# Fitting a helical minibinder to thioredoxin

How does a small protein grip a surface that is greasy, charged and polar all at once? This site on thioredoxin from a Bacillota bacterium sets methionine, isoleucine and leucine side chains among arginines and stretches of loop backbone. Covering the hydrophobic groups is generally favorable, but polar groups that lose their water need new partners.

Target sequence: MIALDKETWEQHIPNSTGWVVVDFWGPRCKPCLELMPEMERLAEKYGDKMTFYSLDTSKAMRLAISQGVMSLPVIAFYHNGEKKDELSGEFTAEDVEKKILELLG

The starting binder, 79 residues long: SDRERAEAVLDYLADLLESGELKEFAKDPEAFRRFMRRLRRLAERLAEEKAEEIAEELREFADQAERWLDREERRRRRR

Predicted complex (target, then binder):
């Protein structure tokens, strides 16, 4: 996955075309860290159909909250720069893949 | 120093966001807004002591957190 920060977010997300997946995570979020290997696998599997980014919220809290992220983990889905959907709370990598397939459908 | 204390507060806020406790805290809107006012007062002290970068971080956090709460409250009324 491509790591974003608050500066590169503005360069990539608002002007993106097609499907974008953003993994909001933090170093103190154990479920985020456990999900990360699965997200890297999905990024390899679907990388030619969607662009996968990650954002360390501990270094970009204002940005995360502006996107409606108030707890972790969150996987958010954008299409042509517009947020379309998200997974939050309790979810698995299987749930993420199901959502990917639904959106690509 | 006040700068070091403010940095510890930012780390604490990151912990709250990452654990989901910030969202749980927001379930008491009065207490949540009271806490954000305390963050803004700390930001004012830091600005007076020329720690403007940290002061801005605290103000922006509080602003975004309250905007989220306002949107959440409006969304709930429409359901």
């Amino acid at each position: 996955m491509i790591a974003l920060d608050k500066e590169t977010w503005e360069q990539h997300i608002p002007n993106s075309t097609g499907w974008v997946v953003v993994d909001f995570w933090g170093p103190r979020c154990k479920p985020c860290l456990e999900l990360m290997p699965e997200m890297e696998r999905l990024a390899e599997k679907y990388g030619d159909k969607m662009t996968f980014y990650s954002l360390d919220t501990s270094k970009a809290m204002r940005l995360a909250i502006s996107q409606g992220v108030m707890s972790l983990p969150v996987i958010a889905f954008y299409h042509n720069g517009e947020k379309k959907d998200e997974l939050s709370g309790e979810f698995t990598a299987e749930d993420v893949e199901k959502k990917i397939l639904e959106l690509l459908g | 120093s006040d700068r070091e204390r403010a940095e510890a507060v930012l780390d604490y806020l990151a912990d709250l966001l990452e654990s989901g406790e910030l969202k749980e805290f927001a379930k008491d809107p009065e207490a949540f807004r009271r806490f954000m006012r305390r963050l803004r007062r700390l930001a004012e002290r830091l600005a007076e002591e020329k720690a403007e970068e940290i002061a801005e971080e605290l103000r922006e956090f509080a602003d975004q957190a309250e905007r989220w709460l306002d949107r959440e409250e409006r969304r709930r009324r429409r359901r």

Each design alters the best binder so far, called the working design, and its changes are carried forward only if it does better. All structures and outcomes here come from computation, and none has been checked in the lab.

## 1. What does valine in place of Leu22 do?

Leu22, in the binder's second helix, rests against target Met70. The change is predicted to weaken binding sharply, and no reliable bound arrangement emerges. Valine is shorter and less suited to helices, and either property may be responsible.

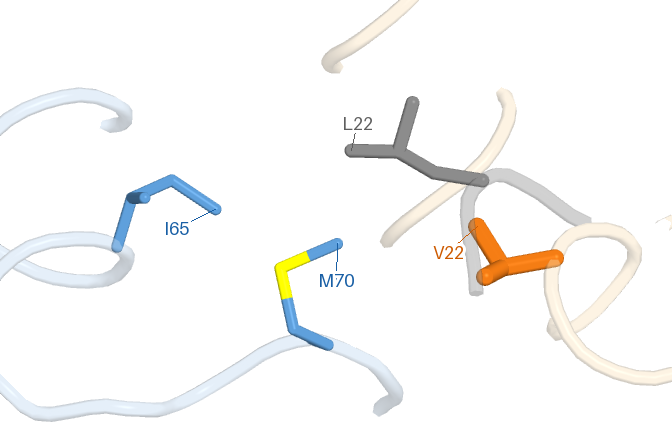
Valine (orange) in place of Leu22 (gray), with target Ile65 and Met70 (blue). These views use one predicted model apiece and draw its polar contacts as dashes; a bond that most other predictions lack is treated as absent in the text.

## 2. What about glycine in place of Ala6?

Ala6, in the first helix, makes no lasting contact with the target. This design outperforms the starting binder in silico and becomes the working design. Glycine makes no lasting contact either, so the interface does not explain the gain.

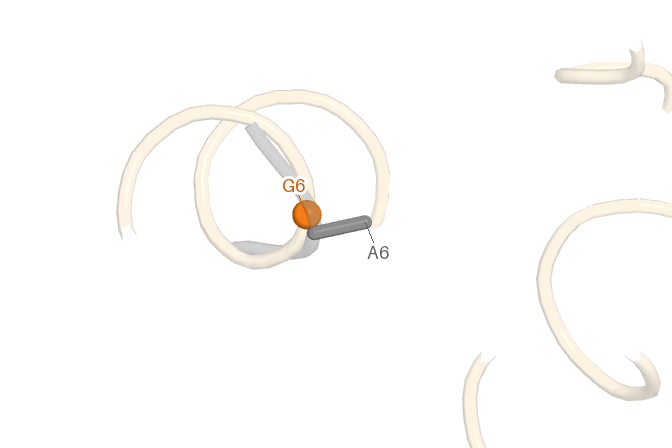
Glycine in place of Ala6, with no target residue near enough to draw.

## 3. How does methionine fare in place of Glu18?

From the first helix, Glu18 touches target Gly26, Arg28 and Leu72, hydrogen-bonds to the backbone of Arg28 and Cys29, and forms a salt bridge with Arg28. Methionine is predicted to impair binding severely. The model finds no convincing complex, plausibly because a nonpolar side chain cannot take over those polar links.

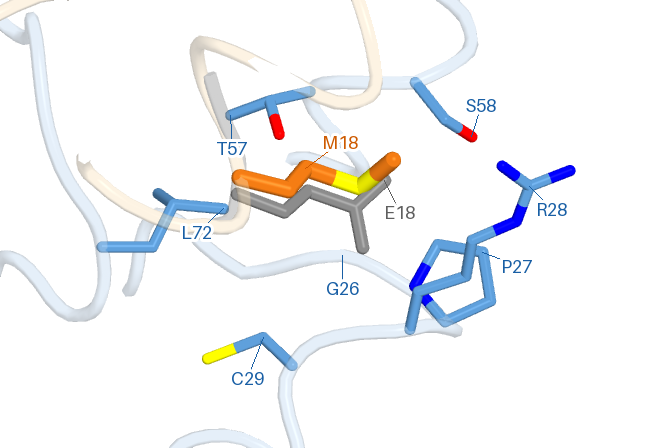
Methionine in place of Glu18, near target Gly26, Arg28, Cys29 and Leu72.

## 4. What happens with tyrosine in place of Lys23?

Lys23, in the second helix, lies against target Met70. In silico, the variant underperforms by a wide margin. Tyrosine meets target Ser71 instead, and binder Glu18 loses its hydrogen bond to target Cys29. A rigid ring may follow the methionine less well than lysine's flexible chain.

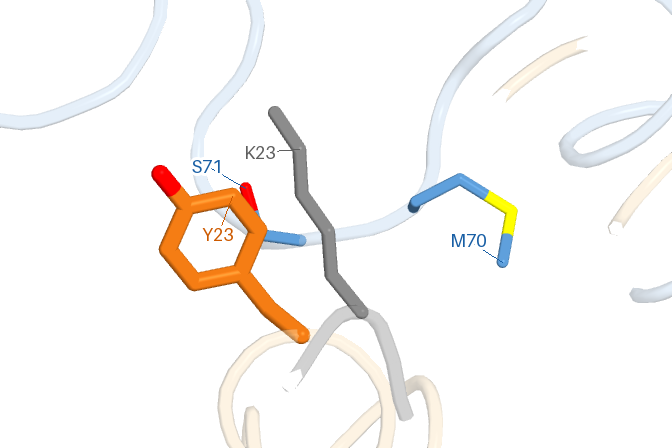
Tyrosine in place of Lys23, beside target Met70 and Ser71.

## 5. What about aspartate in place of Lys23, with leucine in place of Phe32?

Lys23 leans on target Met70, which Phe32 in the binder's third helix only grazes. Together, the changes are predicted to weaken binding greatly, leaving the binder's placement uncertain. Both remove hydrocarbon near the methionine, a possible cause, though their effects cannot be separated.

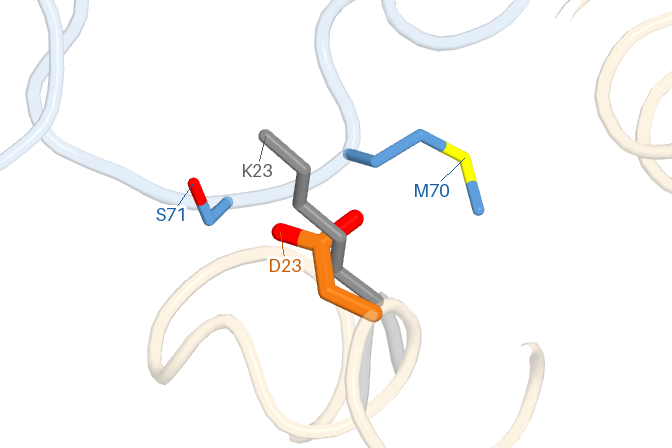
Aspartate in place of Lys23, overlaid on the earlier design's pose, with target Met70 and Ser71.

## 6. Does isoleucine in place of Leu17 matter?

Leu17, in the first helix, contacts target Met61 and Met70. Its isomer underperforms in silico. The binder shifts, bringing isoleucine against target Ile65, Met70 and Ser71, while binder Asp11, Ala14 and Glu18 lose links to target Arg28, Ser58 and Cys29, respectively. Both side chains are hydrophobic, so shape is the likely issue.

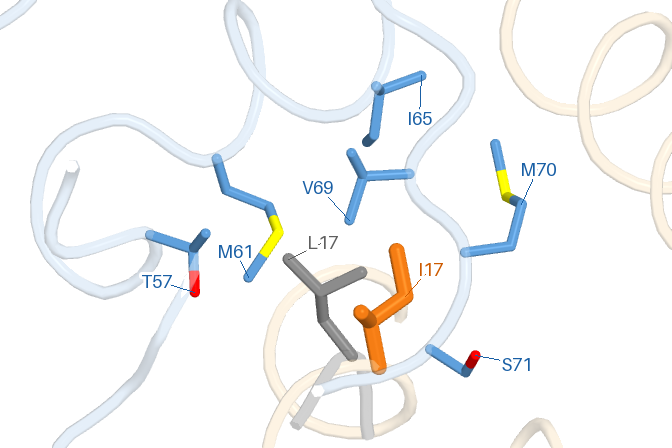
Isoleucine in place of Leu17, among target Met61, Ile65, Met70 and Ser71.

## 7. What does glutamate in place of Ala65 do?

The binder's Ala65, in the fourth helix, just brushes the target's Ile65. Glutamate is predicted to impair binding heavily, and no dependable complex results. There may be too little room, or too little water, for a larger, charged group.

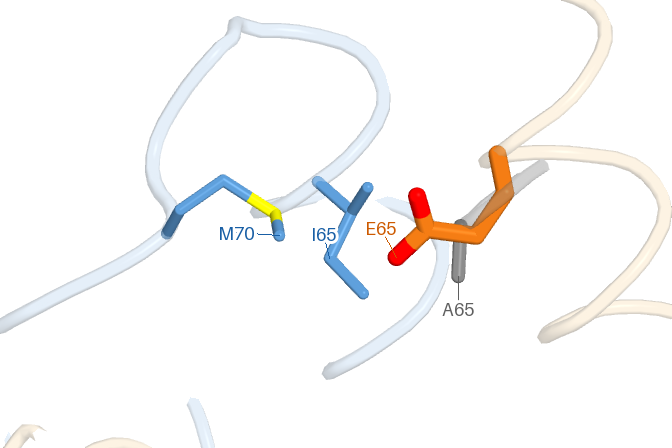
Glutamate in place of Ala65, overlaid on the earlier design's pose, with target Ile65 and Met70.

## 8. How does glutamine fare in place of Glu18?

Glu18 pairs with the charge of target Arg28 and bonds to the backbone there and at Cys29. Its neutral counterpart falls far short of the working design in silico.

Glutamine keeps the Arg28 backbone bond and touches target Gly26, Ser58 and Leu72, but lacks the salt bridge and the Cys29 bond. Binder Asp11, Ala14 and Lys23 also lose contacts. As with methionine, the missing carboxylate seems to matter in this setting.

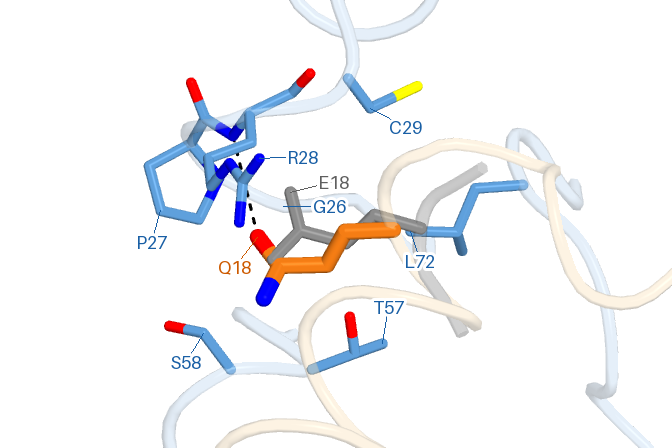
Glutamine in place of Glu18, near target Gly26, Arg28, Cys29, Ser58 and Leu72.

## 9. What happens with aspartate in place of Glu60?

Glu60, in the fourth helix, lies against target Arg62 and forms a salt bridge with it. The shorter acid is predicted to improve binding, and it joins the working design. Aspartate still touches Arg62 but drops the salt bridge, so the contacts offer no clear reason for the gain.

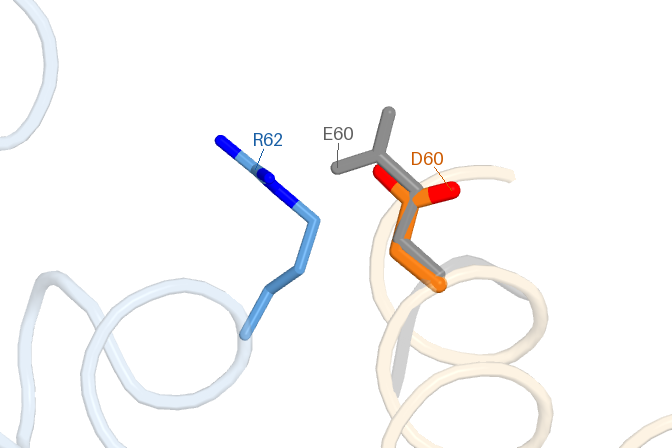
Aspartate in place of Glu60, beside target Arg62.

## 10. What about tyrosine in place of Ala14, with alanine in place of Glu18?

Ala14 touches only target Ser58, while Glu18, a helical turn away, holds the target's loop at Arg28 and Cys29. The pair is predicted to strengthen binding greatly, and both changes are kept.

Tyr14 spreads across target Gly26, Pro27, Arg28, Thr57, Ser58, Met61 and Leu72, and hydrogen-bonds to the Pro27 backbone. Ala18 nestles against target Leu72, and their backbones share a hydrogen bond. Binder Trp68 loses touch with target Gly68. The ring appears to take over the loop, with alanine making room.

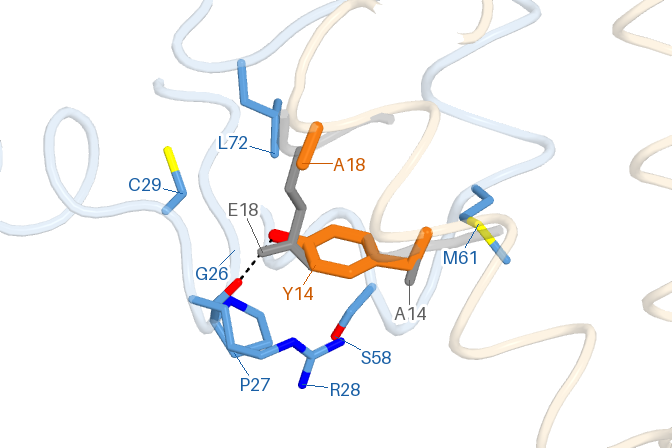
Tyrosine in place of Ala14 and alanine in place of Glu18, with target Gly26 through Cys29, Ser58, Met61 and Leu72.

## 11. What does glutamate in place of Ala18 do now?

Ala18 sits against target Leu72, bonded backbone to backbone. Restoring the original residue is predicted to weaken binding substantially. Glutamate keeps that bond and reaches target Arg28 and Cys29 again, but binder Tyr14 loses target Gly26 and Pro27, hydrogen bond included. The two side chains seem to compete for one loop, which would explain why glutamate suits the binder with Ala14 but not with Tyr14.

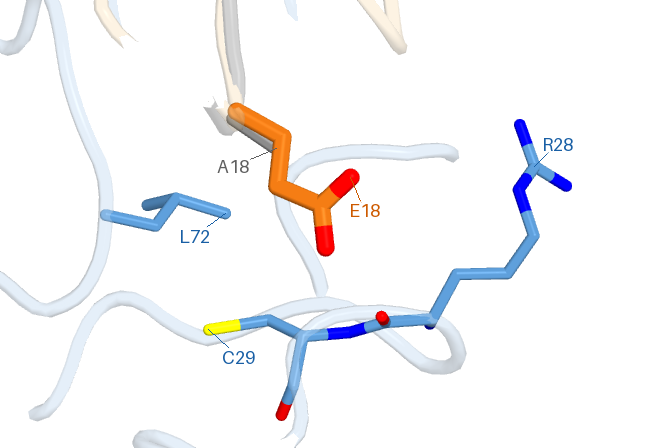
Glutamate in place of Ala18, near target Arg28, Cys29 and Leu72.

## 12. How does arginine fare in place of Leu13?

Leu13, in the first helix, presses on target Met61. This design underperforms badly in silico, with no well-defined docking. The change probably forces a charge into a hydrophobic contact.

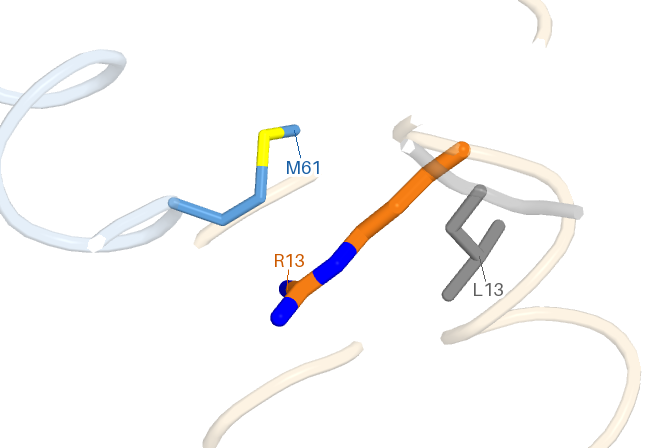
Arginine in place of Leu13, beside target Met61.

## 13. What happens with arginine in place of Gly20?

Gly20, in the loop between the binder's first two helices, skims target Met70 and Ser71. Arginine is predicted to impair binding severely, and the binder cannot be placed reliably. The turn may need glycine's backbone freedom or its small size.

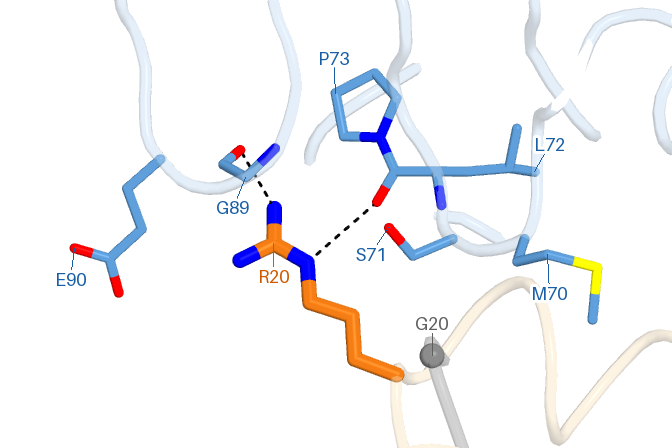
Arginine in place of Gly20, near target Met70 through Pro73, Gly89 and Glu90.

## 14. What about arginine in place of Glu52, with glutamate in place of Asp60?

Both sit in the fourth helix, where Glu52 has no consistent target contact and Asp60 touches target Arg62. The combination strongly underperforms in silico. Arg52 finds no steady partner and Glu60 regains its salt bridge, so the contacts leave the loss unexplained. The result agrees with the earlier preference for aspartate, but the charge reversal at position 52 may also contribute.

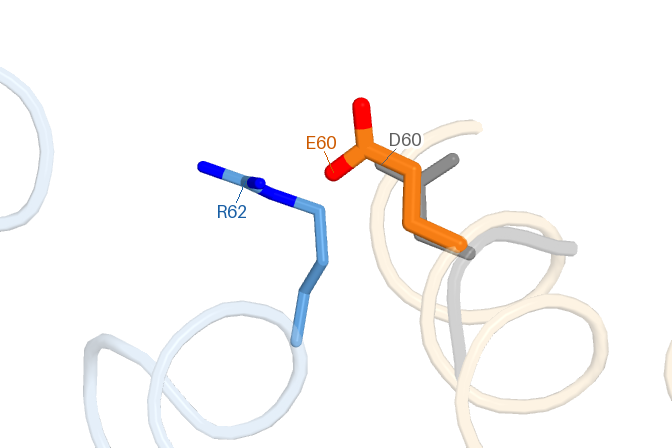
Glutamate in place of Asp60, beside target Arg62.

## 15. What does histidine in place of Leu22 do?

Leu22 still rests on target Met70. Histidine is predicted to weaken binding drastically and yields no trustworthy complex. Taken with valine, this suggests that the position needs both leucine's shape and its nonpolar character.

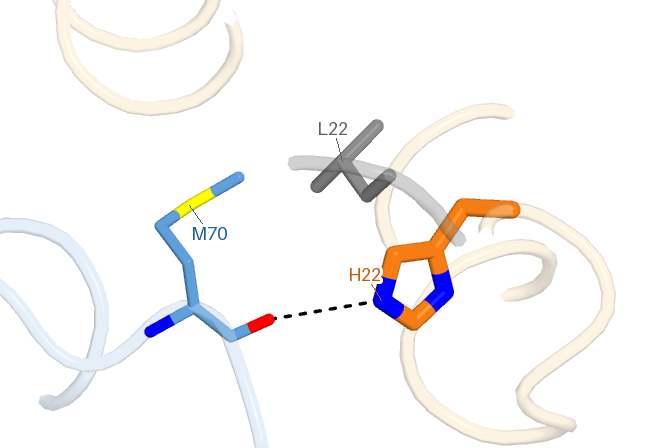
Histidine in place of Leu22, beside target Met70.

## 16. How does glutamate fare in place of Gln64?

Gln64, in the fourth helix, lies across target Arg62, Ile65 and Ser66. The change is predicted to strengthen binding and enters the working design. Glutamate keeps those contacts and adds a salt bridge to Arg62, although binder Tyr14 loses touch with target Met61. A complementary charge on nearly the same shape is the likely benefit.

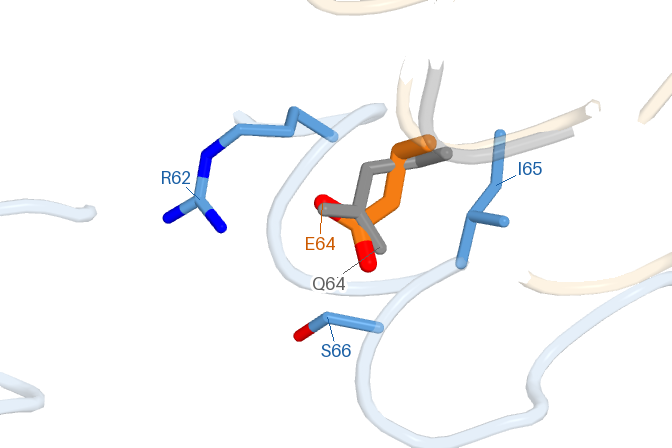
Glutamate in place of Gln64, with target Arg62, Ile65 and Ser66.

## 17. Does serine in place of Asp15 matter?

Asp15, in the first helix, forms a salt bridge with target Arg28. Predicted binding is essentially unchanged, so aspartate stays. Serine hardly reaches the arginine, suggesting that this bridge adds little, perhaps because water competes for both charges.

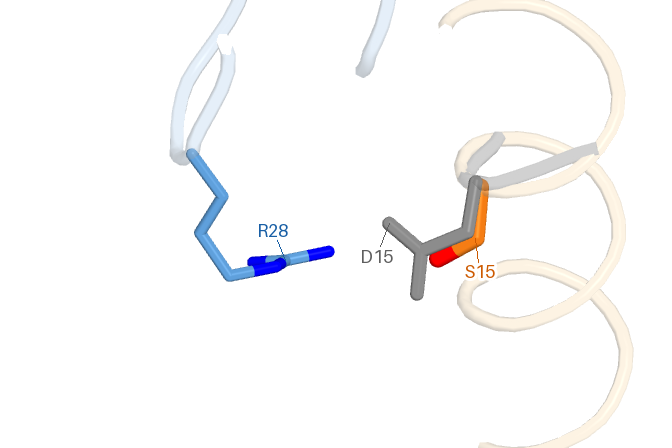
Serine in place of Asp15, beside target Arg28.

## 18. What happens with aspartate in place of Ala65?

Binder Ala65 makes only glancing contact with target Ile65. Aspartate is predicted to impair binding greatly, with no clear bound arrangement. Both acids now give the same result, which points to a poor spot for negative charge or extra bulk.

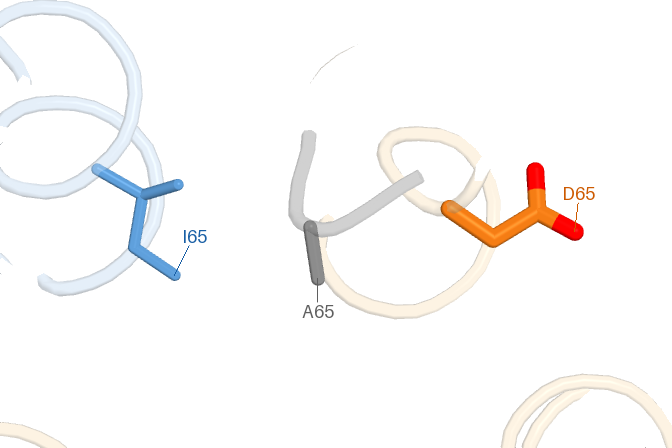
Aspartate in place of Ala65, overlaid on the earlier design's pose, with target Ile65.

## 19. What about phenylalanine in place of Leu13, with valine in place of Leu17?

Both leucines touch target Met61, and Leu17 now also meets target Ile65. In silico, this design underperforms by a large margin.

The binder shifts, with Phe13 making no stable contact and Val17 touching target Met61 and Met70. Binder Tyr14, Glu57 and Phe61 gain contacts, but Tyr14 loses its hold on target Gly26 and Pro27. The reshaped helix face may pull the tyrosine off that loop, though neither change can be singled out.

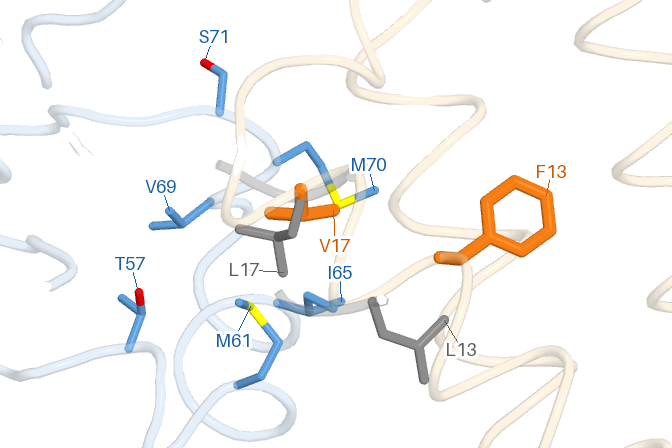
Phenylalanine in place of Leu13 and valine in place of Leu17, near target Met61, Ile65 and Met70.

## What this target wants from a binder

The best binder overall is design 16, which far outperforms the start in silico. It carries Gly6, Tyr14, Ala18, Asp60 and Glu64, and its interface is modelled with confidence.

Final sequence: SDRERGEAVLDYLYDLLASGELKEFAKDPEAFRRFMRRLRRLAERLAEEKAEEIAEELRDFADEAERWLDREERRRRRR

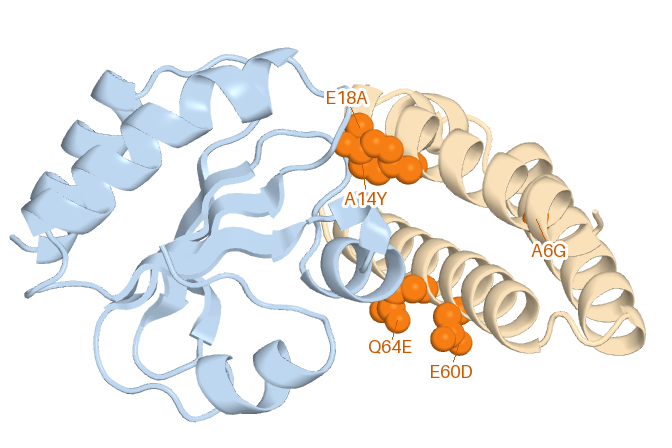
The final complex, with the target in pale blue, the binder in pale orange and side chains that differ from the start as orange spheres.

The predictions favor a closely fitted hydrophobic center. Binder Leu13, Leu17 and Phe61 cover the patch formed by target Met61 and Ile65, while binder Leu22, Lys23 and Trp68 gather around target Met70. Every design that replaces one of these leucines underperforms, even when the substitute is nonpolar.

At the target's loop around Pro27, they favor binder Tyr14, whose ring offers broad contact and whose hydroxyl can bond to backbone, paired with a small Ala18 that approaches the backbone of target Leu72. With alanine at binder position 14, glutamate at 18 beats methionine or glutamine, but it is best avoided beside the tyrosine.

Charge is favored selectively. Target Arg62 is best served by binder Glu64 alongside the shorter Asp60, whereas the bridge from binder Asp15 to target Arg28 looks dispensable. The predictions argue against arginine at binder positions 13 and 20 and against acids at 65, and they favor leaving Gly20 and Ala65 small, however lightly they touch the target.